# Fitting a minibinder to a bacterial HEAT repeat protein

The target, a bacterial HEAT repeat domain-containing protein: MIERNPEEAGMDLKTLLDTPPWDWPPDAGMMLWRILTDQRATASDRLVAAELAGDFTVINDDLADALLTIASSADEPEQLRARAAISLGPVLEQADTDGFEDPDDVPITERTFRNIQESLEKLYLGNSTPKEVRRRSLEASVRAPQLWHQGAIRHAYSSGDQEWMLTAVFSMRWVRGFDDQILLALKSGDPEMKFQAVIAAGNWELDAAWSSIIALLNDAHSPKPLLLAAIGAVGSIRPAEAREVLVDLADSDDEEIAEAVDEALAPADIASDEENGDEEQWVN

The starting minibinder, 88 residues in four helices: MKKEKILEKLAKLMIKKSAPYKGSDNKVAKKKLKRLLKDKLKKNKEILKEYKSEDEAVNDFYDYIFEEVREILWRYYKRWKYENGLDR

Co-folded model of the target and the binder:
């Protein structure tokens, strides 16, 4: 008879979803893997497992392979395939950024990294791949940019299809060369388009976006996610002017807004720290 | 009691226990964690005077603010997932 350890049994998937990953039990990754590979698990459970399996605290070659198998399988539901694809994005960015010289820096092997890149490109290009799976494959793969991404983003933006244009602006957050498209997207009537454009403008410190982002900050109808993104972008684009622009929001009763303002103003408050080496000052 | 030594020890401890981020996200999260801890120490300077040593302050102040810092990190984590389409 094989019995589970009683002290580690019992955190169910719904509880994991509402629990910070740094508090997950040691067996969370194995539980997620079992759900992803079990065709008898409910669709709802497999969707949640696909979302959670991409987290840095649990992802490894086995979970990445399980996500990729789902994304690549025509027998799996489209929504699950798309969720599995997008969940591979963060580990691709981590691997691209940190490289494979130290195995402790990245939770997947270089072989798994390359396999994910090749498979997501194939999914994006596939004639039989559903639109949502293709869009999520582009959005995940772009976090480790390859030469084919520039053309794919340009094609998606020029398509005239609102969903593809949204995927393009999302992808511009990782690939330089789209300043004009970002500026145009900031003027879209679509709040989701504006949201992605604001983040992209902040990432590239696009000074030409300043007046558009200020207008979004001052628009009482801006949804909270757009407002939070605009706060961050202001701090990135013109840190010296951020305090004056953000003064009223600094006193917000909404803790998340107040925290975002504090974070956005930190570059202006610690500019001398960057000149002196942030890590060295903190250690001293 | 020197705030700089308390901040250094708290930052090292919190970074060690809060490594949910890797790669470029880790660099951003590390800077944000350091800023949050600096702000919390500044806002709690009077309570820091009650400790007899730096080690006592680190251990007890860590417990004192740990849940608040973790809640801020949790809100940031959820926002980060939303911004990257990872929760839908």
């Amino acid at each position: 008879m094989i019995e589970r350890n009683p002290e580690e049994a019992g955190m169910d998937l719904k509880t994991l979803l509402d629990t910070p990953p740094w508090d997950w039990p040691p067996d969370a990754g194995m539980m997620l893997w079992r759900i992803l590979t079990d065709q008898r698990a409910t669709a709802s459970d497999r969707l949640v497992a696909a979302e959670l399996a991409g987290d840095f605290t649990v992802i490894n070659d086995d979970l990445a392979d399980a996500l990729l198998t789902i994304a690549s399988s025509a027998d799996e539901p489209e929504q699950l395939r798309a969720r599995a694809a997008i969940s591979l994005g963060p580990v691709l960015e981590q691997a691209d950024t940190d490289g494979f010289e130290d195995p402790d820096d990245v939770p997947i092997t270089e072989r798994t990294f390359r396999n994910i890149q090749e498979s997501l490109e194939k999914l994006y290009l596939g004639n039989s791949t559903p639109k949502e799976v293709r869009r999520r494959s582009l959005e995940a793969s772009v976090r480790a940019p390859q030469l084919w991404h520039q053309g794919a983003i340009r094609h998606a933006y020029s398509s005239g299809d609102q969903e593809w244009m949204l995927t393009a602006v999302f992808s511009m957050r990782w690939v330089r060369g789209f300043d004009d498209q970002i500026l145009l997207a900031l003027k879209s009537g679509d709040p989701e388009m504006k949201f992605q454009a604001v983040i992209a403008a902040g990432n590239w410190e696009l000074d030409a976006a300043w007046s558009s982002i200020i207008a979004l900050l001052n628009d009482a109808h801006s949804p909270k996610p757009l407002l939070l993104a605009a706060i961050g972008a202001v701090g990135s684009i013109r840190p010296a002017e951020a305090r004056e622009v953000l003064v009223d929001l600094a006193d917000s009763d909404d803790e998340e807004i107040a925290e975002a303002v504090d974070e956005a103003l930190a570059p202006a408050d610690i500019a001398s720290d960057e000149e002196n080496g942030d890590e060295e000052q903190w250690v001293n | 009691m020197k705030k700089e030594k308390i901040l250094e020890k708290l930052a090292k401890l919190m970074i060690k226990k809060s490594a949910p981020y890797k790669g470029s996200d880790n660099k951003v999260a590390k800077k944000k964690l350091k800023r949050l801890l600096k702000d919390k120490l500044k806002k709690n300077k009077e309570i820091l005077k009650e400790y007899k040593s730096e080690d006592e302050a680190v251990n007890d102040f860590y417990d004192y603010i740990f849940e608040e810092v973790r809640e801020i990190l949790w809100r940031y984590y959820k926002r980060w997932k939303y911004e990257n389409g990872l929760d839908r």

The starting site mixes hydrophobic patches with many acidic side chains. Binder helix 4 makes most of the contacts, lying against target W22, F56 and F195 and forming salt bridges with target D23, E51, E255, E259 and E263. Helices 1 and 2 also reach the target's C-terminal tail, around W282.

All structures and binding changes here are a computational model's predictions, not experimental observations. Each trial is compared with the current lead, initially the starting design.

## Trial 1

K16R/P20Y/D25P leaves predicted affinity about the same, so the lead stands. Binder P25 packs on target F56 and Q94 in a shifted pose. The old aspartate formed a salt bridge with target R143 but sat near acidic E93, so an attraction and a repulsion may disappear together. Binder Y20 contacts target W22, as the proline did.

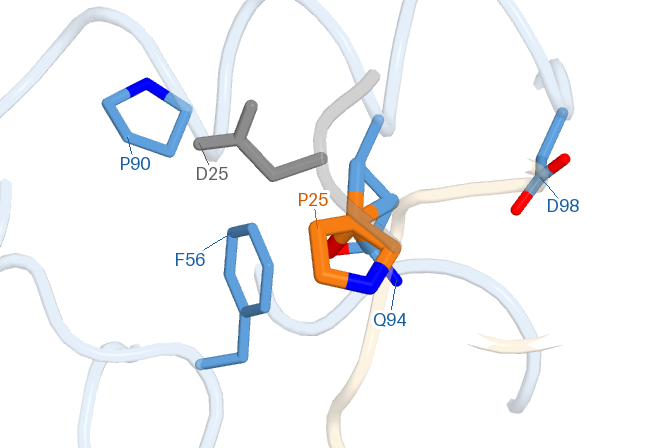
D25P near target F56 and Q94, with the old binder laid onto the new pose (old side chain gray, new orange, target blue). The close-ups each come from a single predicted structure, whose polar contacts are dashed; only those that persist from model to model count as bonds in the text.

## Trial 2

E8I/K22R/S24K is neutral in the calculation and is not kept. Binder R22 retains target F56 but loses Q94, K24 gives up serine's hydrogen bond to target E93, and I8 only grazes the tail. These contacts seem to contribute little.

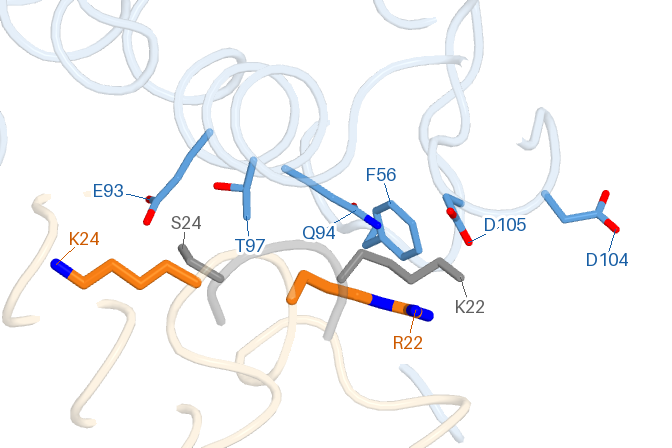
K22R and S24K with target F56, E93 and Q94.

## Trial 3

K32I/I72L/Y77M/R88N is strongly disfavored by the calculation and is dropped. No reliable pose emerges, so only the old contacts offer clues. Binder K32 formed a salt bridge with target E263, while Y77 packed on target P21 and W22 and hydrogen-bonded to D55. Neither isoleucine nor methionine can reproduce those polar interactions.

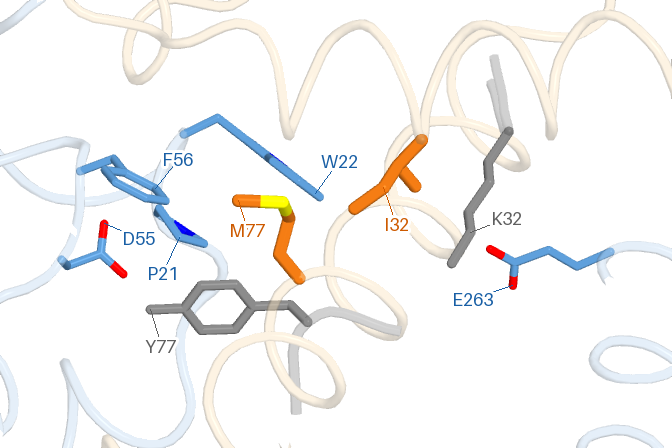
Y77M and K32I with target P21, W22, D55 and E263.

## Trial 4

With L7V/E8M/K34L, predicted affinity holds steady and the lead stays. Binder V7 picks up target W282 as position 34 lets go of it, and M8 loses glutamate's contact with target V283. The tail seems to swap partners without gaining a firmer hold.

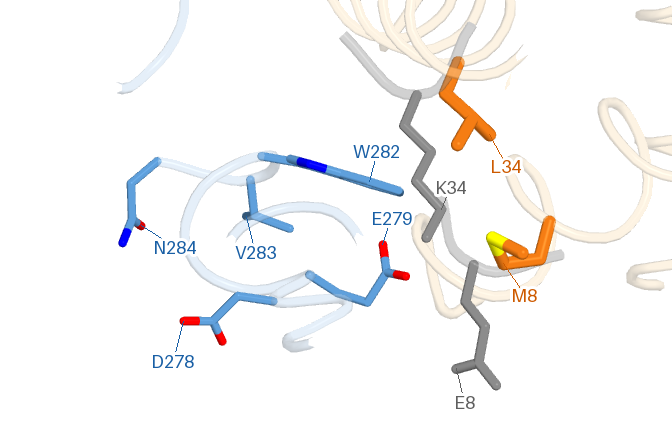
K34L and E8M near target W282 and V283.

## Trial 5

P20M/K38S/R75M/Y82W makes little difference to predicted binding and is set aside. Binder W82 covers target F195 and P225, just as tyrosine did. M75 gives up salt bridges to target E255 and E259, but binder R79 gains one to E256, possibly compensating.

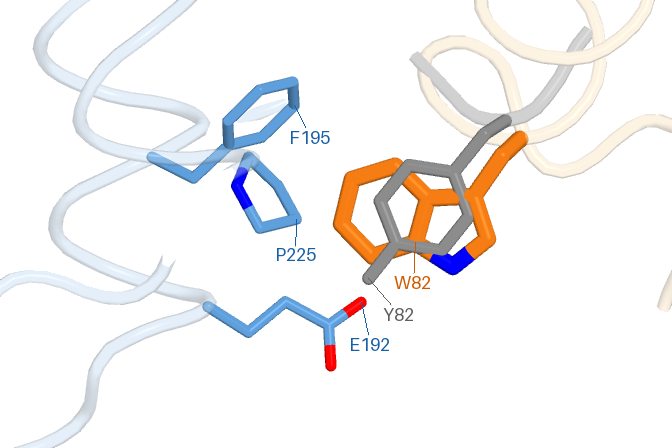
Y82W with target E192, F195 and P225.

## Trial 6

L10F/K22M/D87E is predicted to improve binding and becomes the current lead. The replacements' own contacts do not explain why: F10 has no steady partner, M22 leaves target F56 and Q94, and E87 lies near the like-charged target E51.

The gain may come from a shifted pose, in which binder P20 packs on target F56 and binder Y21 on target P21 and W22, although binder R70 and Y77 lose polar contacts.

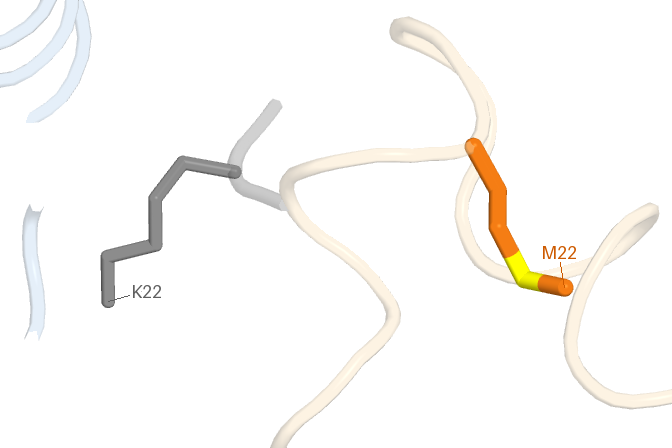
K22M, with the old binder laid onto the new pose and no target residue close enough to draw.

## Trial 7

L48K/E67N/Y82R brings a large increase in predicted affinity and takes over as the lead. Leucine 48, in binder helix 3, had no steady contact. The lysine hydrogen-bonds to the backbone of target G277 and E280, packs on E280 and W282, and pairs its own backbone with V283. A long, positive side chain plausibly suits this acidic tail.

The pose moves too: in binder helix 1, K9 forms a salt bridge with target D273, F10 packs on I270, and K12 on D262. Binder N67 has no steady partner, and R82 retains only target P225. K48 is the likeliest contributor, though it is not tested alone.

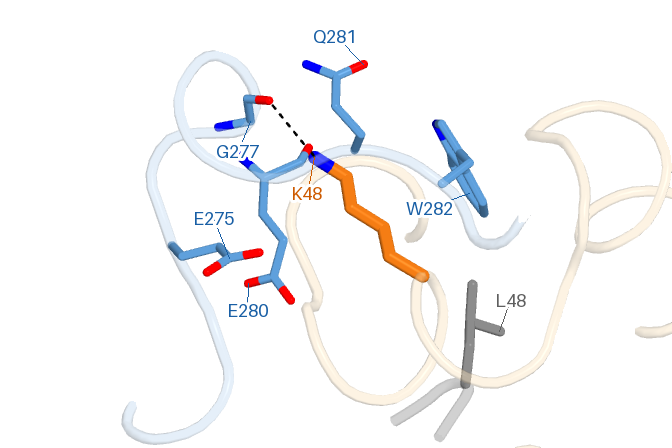
L48K with target G277, E280 and W282, the old binder laid onto the new pose.

## Trial 8

A19V/Y51V/R70W/R79N is predicted to impair binding severely and is discarded. Binder W70 trades a salt bridge with target D23 for packing on P20. The short N79 hydrogen-bonds to target E256 but loses arginine's contacts with L228 and E263. V51 no longer pairs with the backbone of target V283, and helix 1 loses its recently gained contacts. Any of these losses could matter.

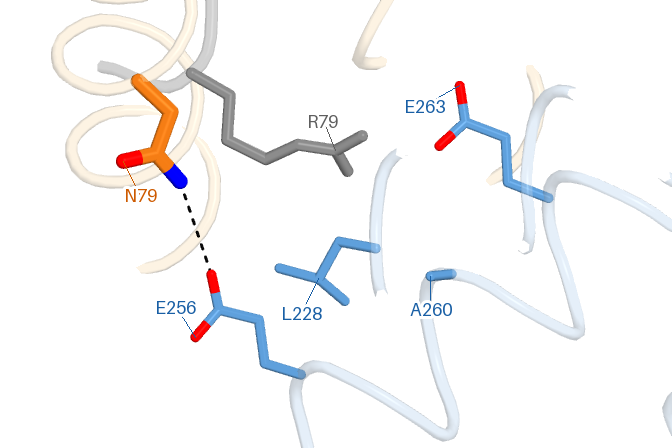
R79N with target L228, E256 and E263.

## Trial 9

Predicted affinity decreases sharply with A19V/M22L/L41T/K49L, and the lead stands. The model finds no dependable pose. Previously, binder M22 packed on target W22, A19 brushed it, and L41 and K49 grazed the tail. A19V also appears in trial 8, hinting that a branched side chain fits poorly here, but neither trial isolates it.

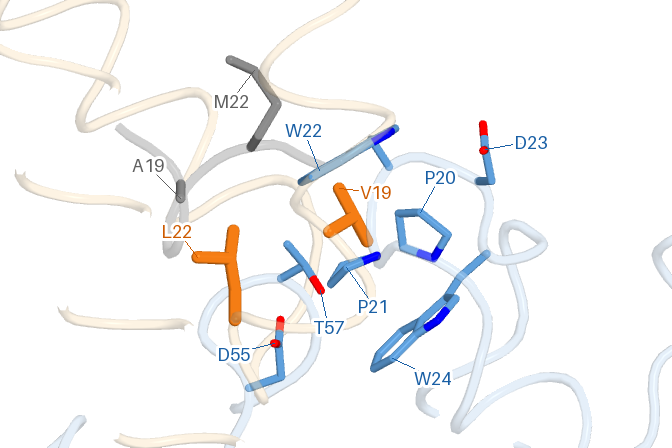
M22L and A19V near target P21, W22 and D23, with the variant laid onto the earlier design's pose.

## Trial 10

N26V/K31P/K48F/E83L is predicted to destabilize the complex greatly and is not kept. Binder F48 loses lysine's whole hold on the tail, and V26 loses target T57. P31 removes salt bridges to target D102 and D105 and may distort helix 2. L83 keeps the backbone hydrogen bond to target R173 and adds packing on F195, evidently too little to compensate as the pose shifts.

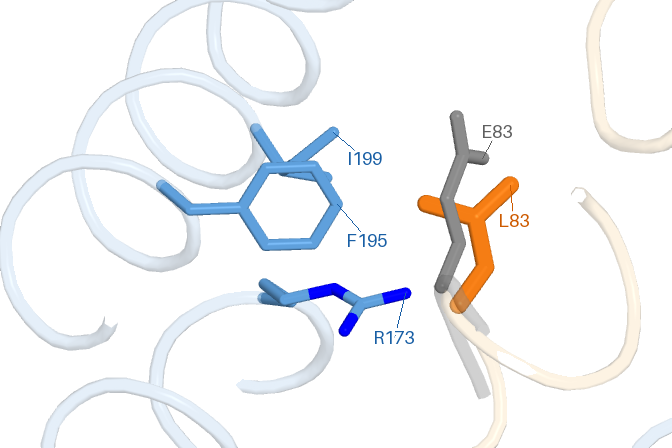
E83L with target R173, F195 and I199.

## Trial 11

D25E/E46Q/E87S/R88A leaves predicted binding essentially unchanged, and the lead stays. Binder Q46 removes a like-charge approach to target D273. A88 sheds arginine's salt bridge to target E139, but also its proximity to positive R136. Gains and losses may cancel.

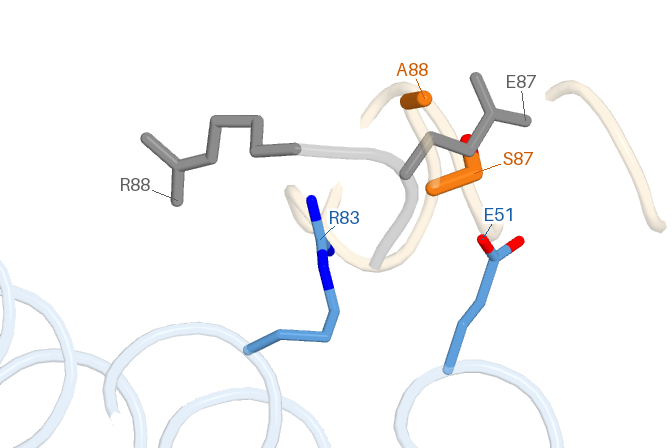
R88A and E87S with target E51 and R83, the old binder laid onto the new pose.

## Trial 12

The calculation heavily disfavors L13N/S24V/L86F, which is dropped. Binder L13 packed on target A266, P267 and I270. Polar asparagine leaves this hydrophobic patch, and neighboring helix 1 contacts vanish as the pose shifts, a plausible cause. Meanwhile, binder V24 reaches target E93, and the bulkier F86 keeps target I86 but exchanges P90 for E51 and S87.

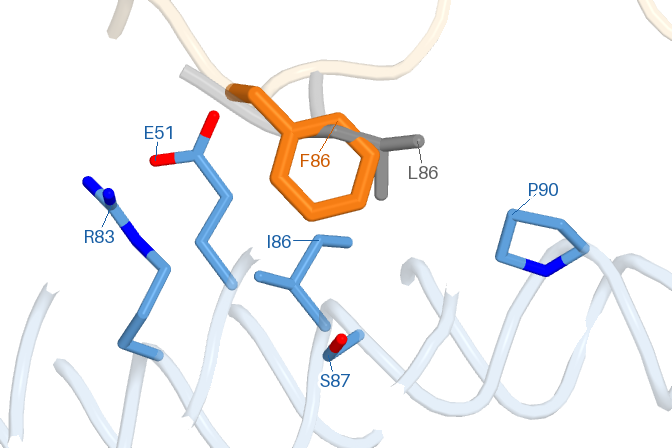
L86F with target E51, I86, S87 and P90.

## Trial 13

With D25E/E46Q/I72F, predicted affinity falls steeply and the lead is retained. The first two replacements were tolerated in trial 11, so suspicion falls on F72. It packs on target E259 as isoleucine did, but nearby binder Y76 loses its hydrogen bonds to target E259 and E263, perhaps displaced by the ring.

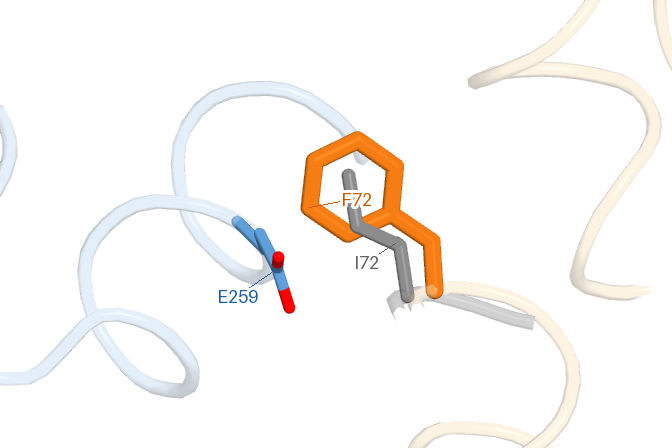
I72F beside target E259.

## Trial 14

R35K/A57F/I72E/W80Y is favored by the calculation and becomes the current lead. Binder Y80 exchanges tryptophan's packing on target F56 and P90 for a hydrogen bond to R143. Binder Y21 gains target Q94, and G23 a backbone hydrogen bond to T57.

These gains may outweigh some apparent costs: K35 keeps target D105 but loses D98, F57 loses the contact with target W282, and E72 sits against the like-charged target E259. No single replacement can take the credit.

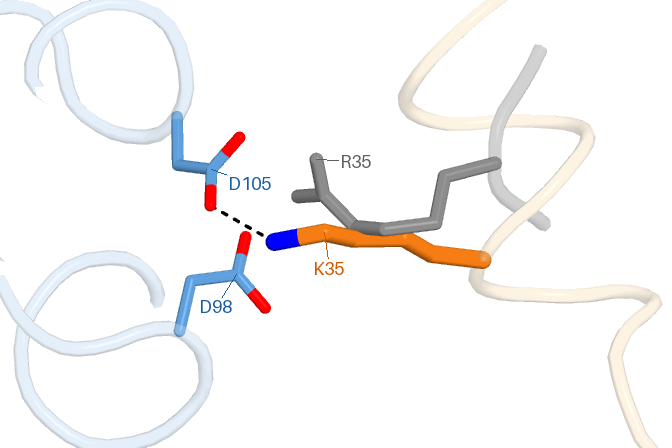
R35K with target D98 and D105.

## Trial 15

L13F/Y76W/E83I is predicted to impair binding and is not adopted. Binder F13 keeps its hydrophobic patch and adds target I270, while I83 keeps target R173 and F195 but loses I199. W76 still packs on target E263 but, lacking tyrosine's hydroxyl, loses the hydrogen bonds to E263 and the E259 backbone. That echoes trial 13 and may explain the decline.

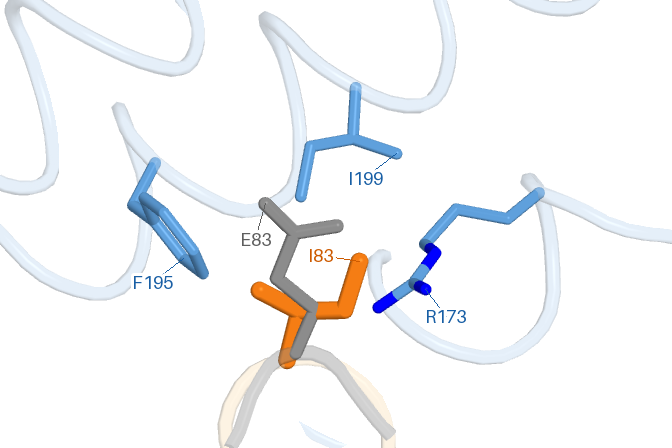
E83I with target R173, F195 and I199.

## What this target wants

The best design comes from trial 14 and also carries the replacements from trials 6 and 7. It has a confidently modelled interface and much higher predicted affinity than the start.

Its sequence: MKKEKILEKFAKLMIKKSAPYMGSDNKVAKKKLKKLLKDKLKKNKEIKKEYKSEDEFVNDFYDYIFNEVREELWRYYKRYKRENGLER

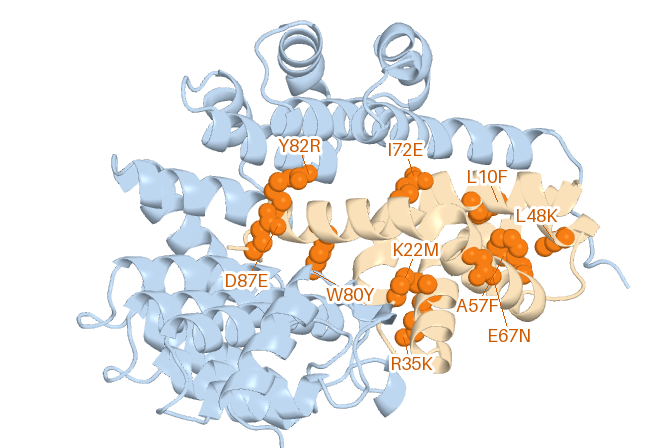
The final complex, with the target pale blue, the binder pale orange and side chains that differ from the start as orange spheres.

The predictions favor long, positive side chains along the target's acidic surfaces: binder K9 at target D273, K31 and K35 at D105, R70 at D23, and R79 at E263. On the tail, they favor lysine at binder position 48, with backbone pairing from K48 and Y51 to target V283.

Between these charges, the favored design places hydrophobic side chains on hydrophobic patches: binder F10 and L13 on target A266, P267 and I270, and binder M22, L73, W74 and Y77 around target W22. Tyrosines at binder positions 76, 77 and 80 add hydrogen bonds to target E263, D55 and R143.

The calculations argue against replacing these polar anchors with hydrophobic residues, making position 13 polar, or putting valine at 19 or phenylalanine at 72. Position 82 appears more forgiving. Because every trial combines replacements, each of these preferences remains an inference.